Interviewer: What is the target?

Designer: A protein containing a polymerase nucleotidyl transferase domain, from unclassified Verrucomicrobiota, though this sequence may be only one domain of it. The site spans an N-terminal helix and, near the C-terminus, the end of another helix, a strand and its flanking loops. The structures and binding changes here are all computed, and none is confirmed by measurement.

Interviewer: The target sequence is: MDESLLRAILGKIVEHCRPQRVILFGSRARGDARTDSDVDLLVEMETSDPMPERRRKIRELFHGRRWGLDVLVYTPAEMAQRRGSLASIVGEIEREGRLLYERH

The starting nanobody is: QVQLQESGGGLVQAGGSLRLSCAASGRTFSIDAMGWFRQAPGKEREFVAAVRLSDGSTYNADSVKGRFTISRDNAKNTVSLQMNSLKPEDTAVYYCAASAFSDLREPLVAYWGQGTQVTVSS

Predicted structure:
Amino acid sequence: MDESLLRAILGKIVEHCRPQRVILFGSRARGDARTDSDVDLLVEMETSDPMPERRRKIRELFHGRRWGLDVLVYTPAEMAQRRGSLASIVGEIEREGRLLYERH
Amino acid sequence: QVQLQESGGGLVQAGGSLRLSCAASGRTFSIDAMGWFRQAPGKEREFVAAVRLSDGSTYNADSVKGRFTISRDNAKNTVSLQMNSLKPEDTAVYYCAASAFSDLREPLVAYWGQGTQVTVSS
Repeated sequence: MDESLLRAILGKIVEHCRPQRVILFGSRARGDARTDSDVDLLVEMETSDPMPERRRKIRELFHGRRWGLDVLVYTPAEMAQRRGSLASIVGEIEREGRLLYERH
Repeated sequence: QVQLQESGGGLVQAGGSLRLSCAASGRTFSIDAMGWFRQAPGKEREFVAAVRLSDGSTYNADSVKGRFTISRDNAKNTVSLQMNSLKPEDTAVYYCAASAFSDLREPLVAYWGQGTQVTVSS
């Protein structure tokens, strides 16, 4: 796991988005990532924005980056709704992802 | 994912000692730092001590250096905080914490225990 990159990404997300949780998924969470692999994050946060806007706002925090960022953004209510679905990608990420941050 | 369970809190006279324990269960391979924070009434939560699980290195906050010792046992899933020479200022709820990263700093903390009360009377 590239700790310095992930620490920087997490710090910016926490500062600007005030999320409930941030979960790493994909190859970096599995431990088989290369240095050029995407950073795949699920961000749980309160928002009234439609889906395209949520993704765009977080990606704007990292404009000019030289690495791939894939981000999914759900509210706590949306996470709870999906938690009971076995086929849901959200449920899979919640079970198999690596939790990086939870607000206390 | 990972659950943290504290034990060992209680009431003690100033100058006394207590030992806190924290057991981690679940996907413990996903964490690399464990340790303790504390929060006194009306104050911000503050770091106390941590151990890096991969190499066993430890570090303490200045306010407890020389008095508190963090260690992990042979199971590697349990971390203990030996608290000696306790002062009334050490009164707080003590929280076990864990991180996927190699040190234990906010916002890097992913898991929190429910807390255990330590009360040091004059």

How do they meet?

Designer: Numbering sequentially along each chain, the binder's CDR3 covers the target's helix from Glu3 to Val14 and its strand from Arg98 to Tyr101. CDR1 and the framework reach the target's Glu94 to Gly97 and His104.

Interviewer: The first trial changes the binder's phenylalanine 101 to methionine. What happens?

Designer: Phe101, in CDR3, packs against the target's Glu3, Leu6, Arg7, Leu10 and Leu100. The mutant ranks lower, with no reliable pose. Methionine is hydrophobic too, but its flexible chain probably fills this leucine-rich patch less well than a flat ring.

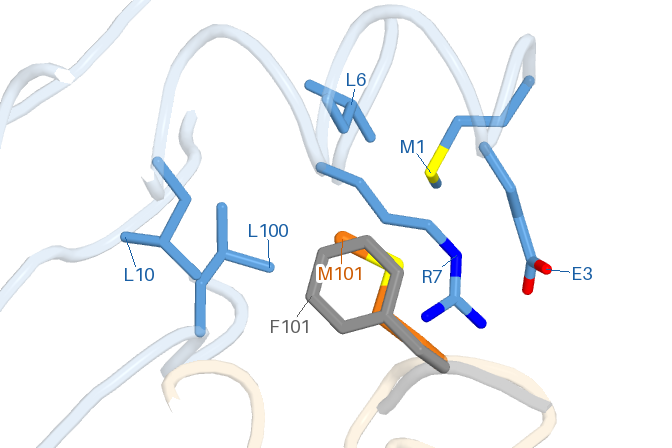
Phenylalanine 101 to methionine near the target's Leu6, Leu10 and Leu100, with the old side chain gray, the new one orange and target residues blue. Only one of the repeated predictions is pictured each time, with dashes for its possible hydrogen bonds; some don't hold up in repeat predictions, and the text doesn't count them.

Interviewer: And next door, serine 102 to valine?

Designer: Ser102 hydrogen-bonds to the target's Glu3 and Arg7, and its backbone also bonds to Glu3. Predicted binding is greatly reduced, and the pose is uncertain. Valine lacks the hydroxyl that likely suits these charged partners.

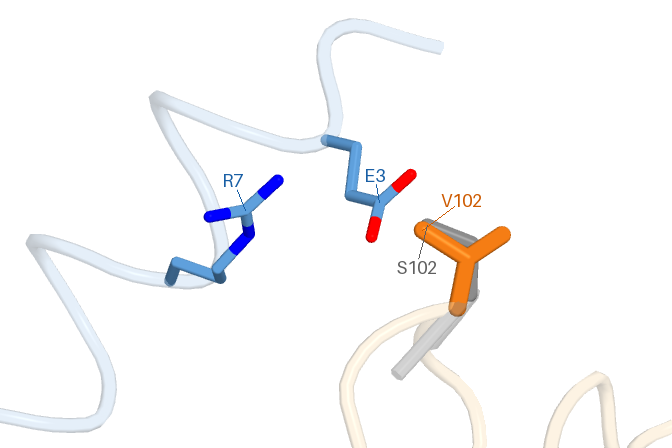
Serine 102 to valine, with the target's Glu3 and Arg7.

Interviewer: What about phenylalanine 101 to threonine together with valine 109 to proline?

Designer: Phe101 sits on the leucine patch, while Val109, also in CDR3, only grazes the target's Leu100, Tyr101 and Glu102. The pair comes out far behind in the prediction and cannot be placed reliably. Losing the ring or constraining the backbone could each matter.

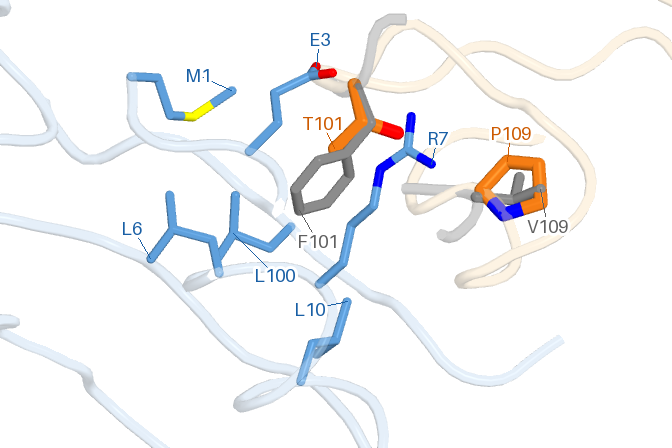
Phenylalanine 101 to threonine and valine 109 to proline, overlaid on the earlier pose near the target's Leu6, Leu10 and Leu100.

Interviewer: Suppose phenylalanine 101 to threonine is made alone?

Designer: The same ring, bridging the target's helix and strand, is replaced. This mutant also ranks far lower, without a dependable pose, so threonine needs no help from proline to cause a large drop. It is presumably too small and polar for the leucines.

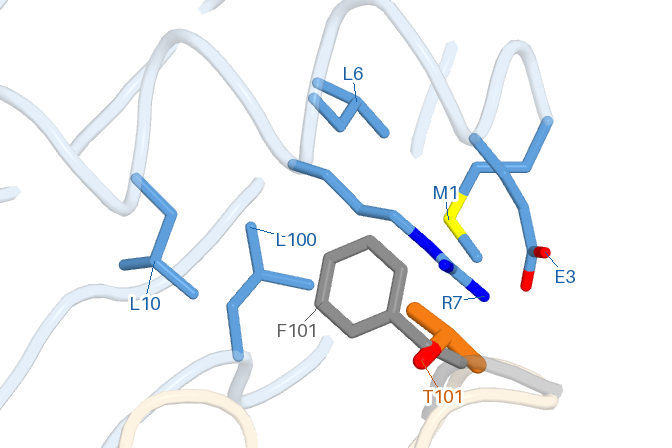
Phenylalanine 101 to threonine, overlaid on the earlier pose with the target's Leu6, Leu10 and Leu100.

Interviewer: How does phenylalanine 101 to aspartate fare?

Designer: The ring's neighbours include the target's positive Arg7 and negative Glu3, besides the leucines. Aspartate is predicted to diminish binding sharply, and no clear pose emerges. Any attraction to Arg7 probably cannot repay burying a charge among leucines.

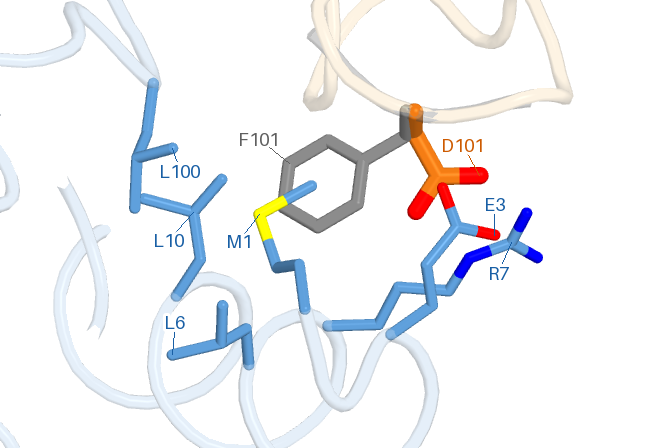
Phenylalanine 101 to aspartate, overlaid on the earlier pose with the target's Glu3, Arg7 and surrounding leucines.

Interviewer: What of arginine 27 to isoleucine with valine 109 to asparagine?

Designer: Arg27, in CDR1, hydrogen-bonds to the target backbone at Arg95, Glu96 and Gly97 and rests against Glu96; Val109 skims the strand. The variant is predicted to bind much more weakly, with its placement unresolved. Isoleucine's side chain cannot make those bonds, but asparagine may contribute to the loss too.

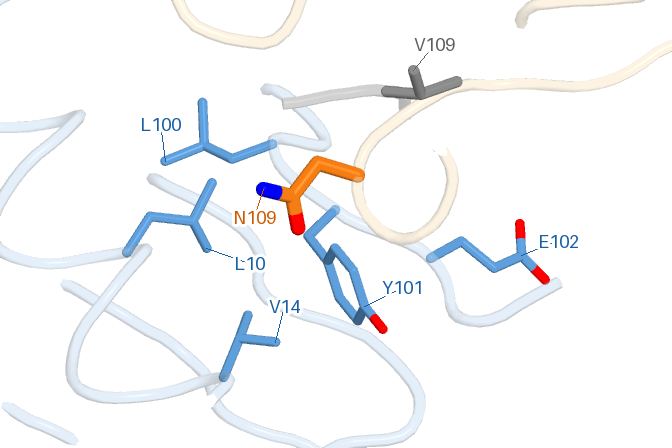
Valine 109 to asparagine, overlaid on the earlier pose near the target's Leu100, Tyr101 and Glu102.

Interviewer: And alanine 100 to phenylalanine?

Designer: The binder's Ala100, in CDR3, lies against the target's Arg98. The mutant ranks far lower and has no trustworthy pose. There may be no room for a ring so close to the strand.

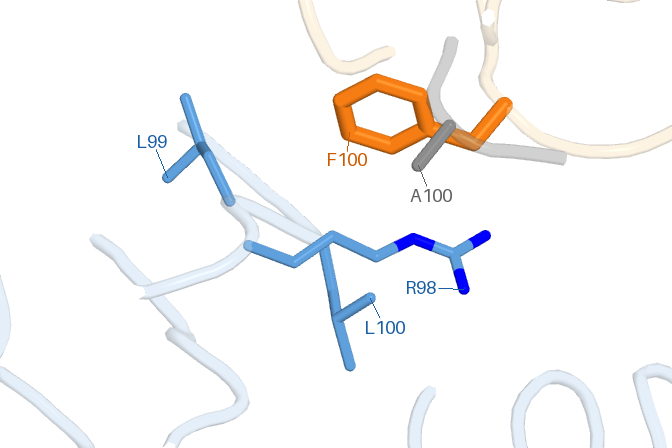
Alanine 100 to phenylalanine, with the target's Arg98, Leu99 and Leu100.

Interviewer: What does alanine 110 to glycine do?

Designer: Ala110, further along CDR3, touches the target's Leu99 and Leu100. Predicted binding is reduced, and the pose is in doubt. Removing the methyl group plausibly costs hydrophobic contact and loosens the loop.

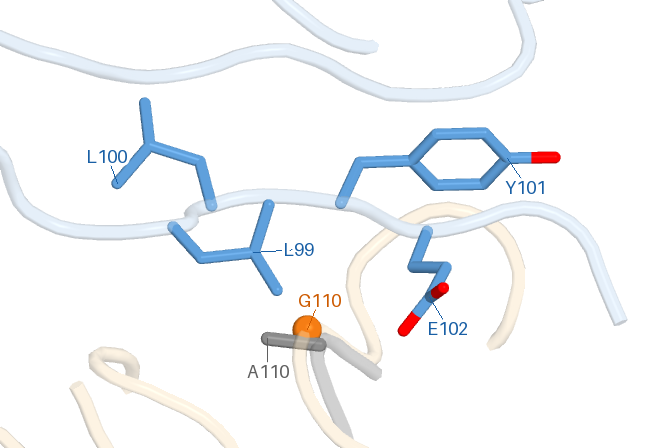
Alanine 110 to glycine, beside the target's strand from Leu99 to Glu102.

Interviewer: And aspartate 103 to glycine?

Designer: Asp103, in CDR3, forms a salt bridge with the target's Arg7. Glycine comes out far behind in the prediction, with no settled pose. The likely costs are the lost charge pair and a floppier backbone.

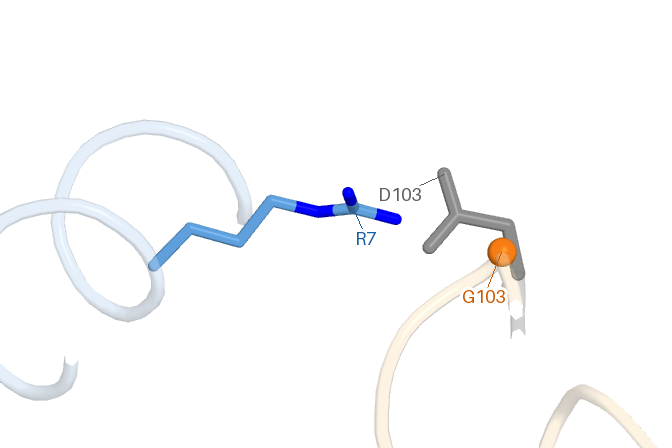
Aspartate 103 to glycine, with the target's Arg7.

Interviewer: How about serine 102 to alanine plus valine 109 to alanine?

Designer: Ser102 bonds to the target's Glu3 and Arg7, and Val109 makes only glancing contact. Together the mutations are predicted to diminish binding greatly, leaving the pose unclear. As with valine at 102, a missing hydroxyl would explain it, though the change at 109 cannot be excluded.

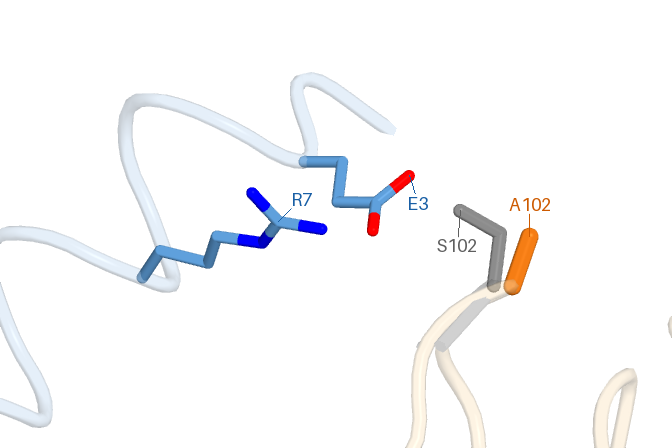
Serine 102 to alanine, with the target's Glu3 and Arg7.

Interviewer: What happens with proline 107 to phenylalanine?

Designer: Pro107, in CDR3, packs against the target's Val14 and Tyr101. The mutant ranks higher and becomes the best design so far. The new ring has no consistent target contact, so the effect may be indirect, through a reshaped loop. The binder's Glu106 gains a salt bridge with Arg7, and its Ala100 trades packing on Arg98 for a backbone hydrogen bond to it and contact with Leu100. Ser102 loses its bond to Arg7, and framework Tyr95 leaves the target's His104.

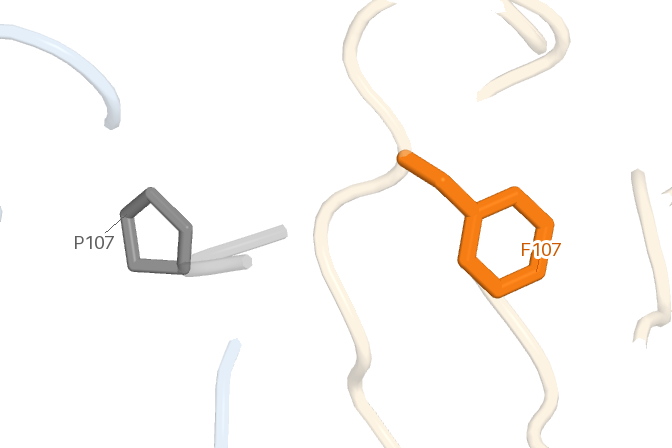
Proline 107 to phenylalanine, with the old binder overlaid on the new pose and no target residue near enough to draw.

Interviewer: On that design, what about phenylalanine 29 to serine with glutamate 106 to lysine?

Designer: Phe29, in CDR1, has no stable contact with the target, and Glu106 holds that new salt bridge. Predicted binding is improved, and both mutations are carried forward. Ser29 stays off the target, Lys106 packs against Arg7 and bonds to it through its own backbone, and framework Trp112 gains contact with the target's Glu102. The contacts don't readily explain why giving up a salt bridge pays, and neither mutation can be credited alone.

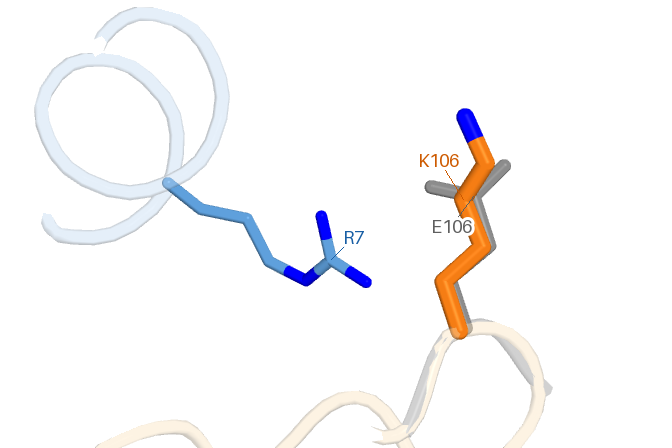
Glutamate 106 to lysine, with the target's Arg7.

Interviewer: And arginine 27 to serine?

Designer: In the best design so far, Arg27 hydrogen-bonds to the backbone of the target's Gly97. The mutant is predicted to bind more weakly and is dropped. Serine makes no lasting contact, probably because it cannot reach that far.

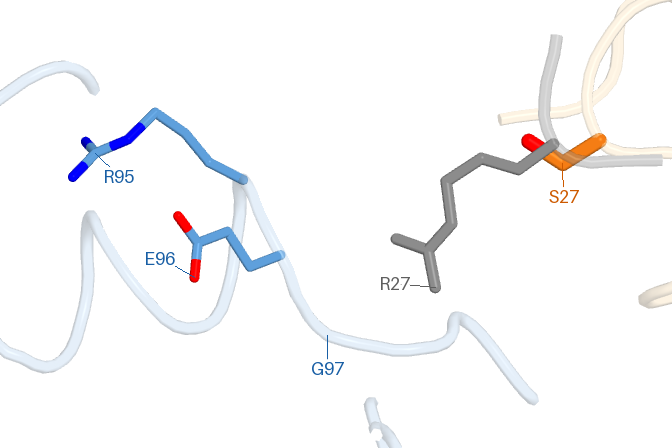
Arginine 27 to serine, with the target's Arg95, Glu96 and Gly97.

Interviewer: What does aspartate 103 to glutamate do?

Designer: Asp103 both packs against the target's Arg7 and forms a salt bridge with it. Glutamate comes out ahead in the prediction and is kept. The bridge survives, and the binder's Phe107 now lies against Arg7, Gly11 and Val14. The binder's Asp32 no longer sits near the like-charged Glu3, though its Ala100 and Leu108 lose contact with the target's Leu100 and Leu10, respectively. The extra methylene may let the loop settle on the helix while preserving the charge pair.

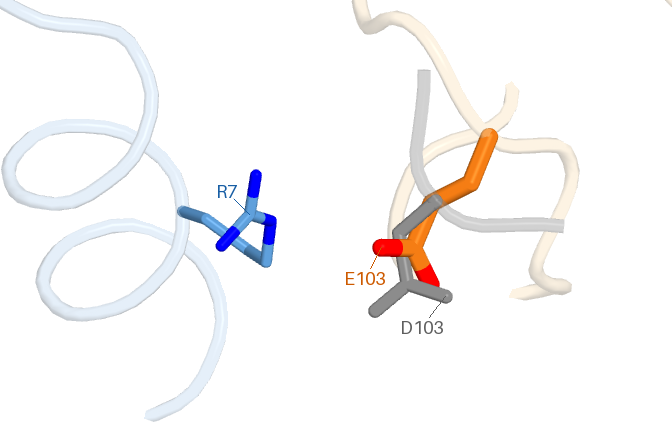
Aspartate 103 to glutamate, with the target's Arg7.

Interviewer: And phenylalanine 101 to tyrosine?

Designer: Phe101 still contacts the target's Glu3, Arg7 and the three leucines. Tyrosine ranks far below the best design so far, without a convincing pose. Its hydroxyl may crowd the patch or be buried without a partner, suggesting that an aromatic ring alone is not enough.

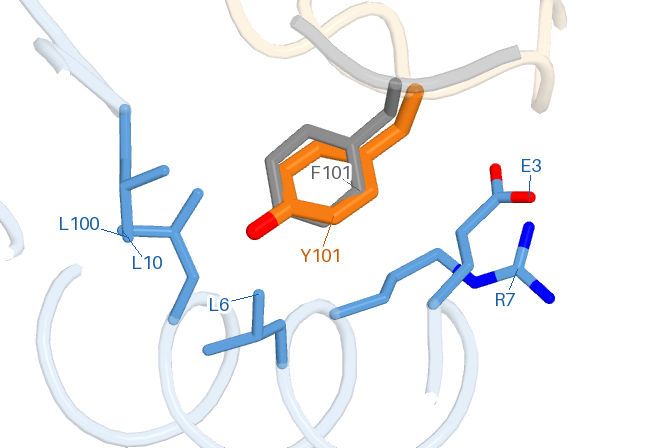
Phenylalanine 101 to tyrosine, with the target's Glu3, Leu6, Arg7, Leu10 and Leu100.

Interviewer: What about arginine 27 to histidine with phenylalanine 107 to methionine?

Designer: Arg27 now bonds to the target backbone at Arg95 and Gly97, and Phe107 covers Arg7, Gly11 and Val14. Predicted binding is essentially unchanged, and the pair is not adopted. His27 has no regular contact and Met107 just brushes Arg7. The Glu103 salt bridge and Phe101's contact with Leu100 disappear, and Asp32 approaches Glu3 again. Meanwhile Lys106 gains a backbone bond to Arg7 and Leu108 regains Leu10. These may compensate, but the contacts don't fully explain the tie.

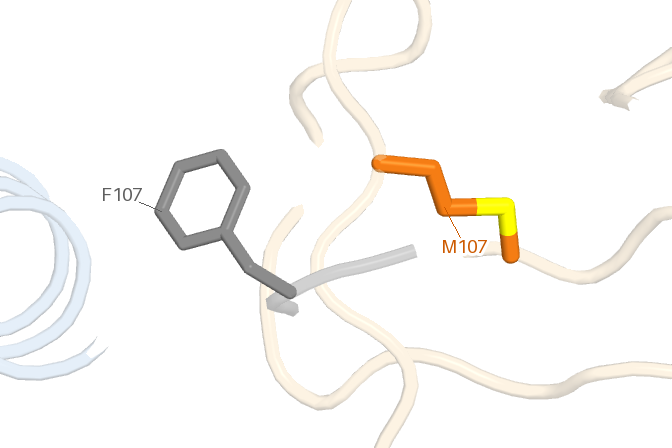
Phenylalanine 107 to methionine, with the old binder overlaid on the new pose and no target residue near enough to draw.

Interviewer: Which design is best overall?

Designer: The one combining phenylalanine 29 to serine, aspartate 103 to glutamate, glutamate 106 to lysine and proline 107 to phenylalanine. It is predicted to bind far more tightly than the start, with a confidently modelled interface.

Its sequence is: QVQLQESGGGLVQAGGSLRLSCAASGRTSSIDAMGWFRQAPGKEREFVAAVRLSDGSTYNADSVKGRFTISRDNAKNTVSLQMNSLKPEDTAVYYCAASAFSELRKFLVAYWGQGTQVTVSS

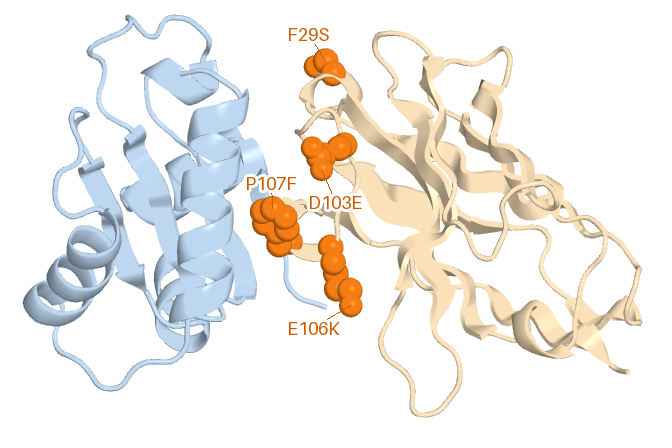
The final complex, with the target pale blue, the binder pale orange and side chains that differ from the start as orange spheres.

Interviewer: So what does this target want from a binder?

Designer: The predictions favor a CDR3 spanning helix and strand. Phenylalanine at binder position 101 suits the target's Leu6, Leu10 and Leu100. Ser102 supplies a hydroxyl for Glu3, and position 103 wants an acid for Arg7, preferably glutamate. Phenylalanine outranks proline at 107, although its helix contacts may be replaceable.

Along the strand, the predictions favor alanine at binder positions 100 and 110, while Val109 pairs backbone to backbone with the target's Glu102. Arg27 offers reach to the target's backbone around Gly97, though one double mutant ties without it. They argue against methionine, threonine, aspartate or tyrosine at 101, losing the hydroxyl at 102, a bulky ring at 100, glycine at 103 or 110, and serine at 27.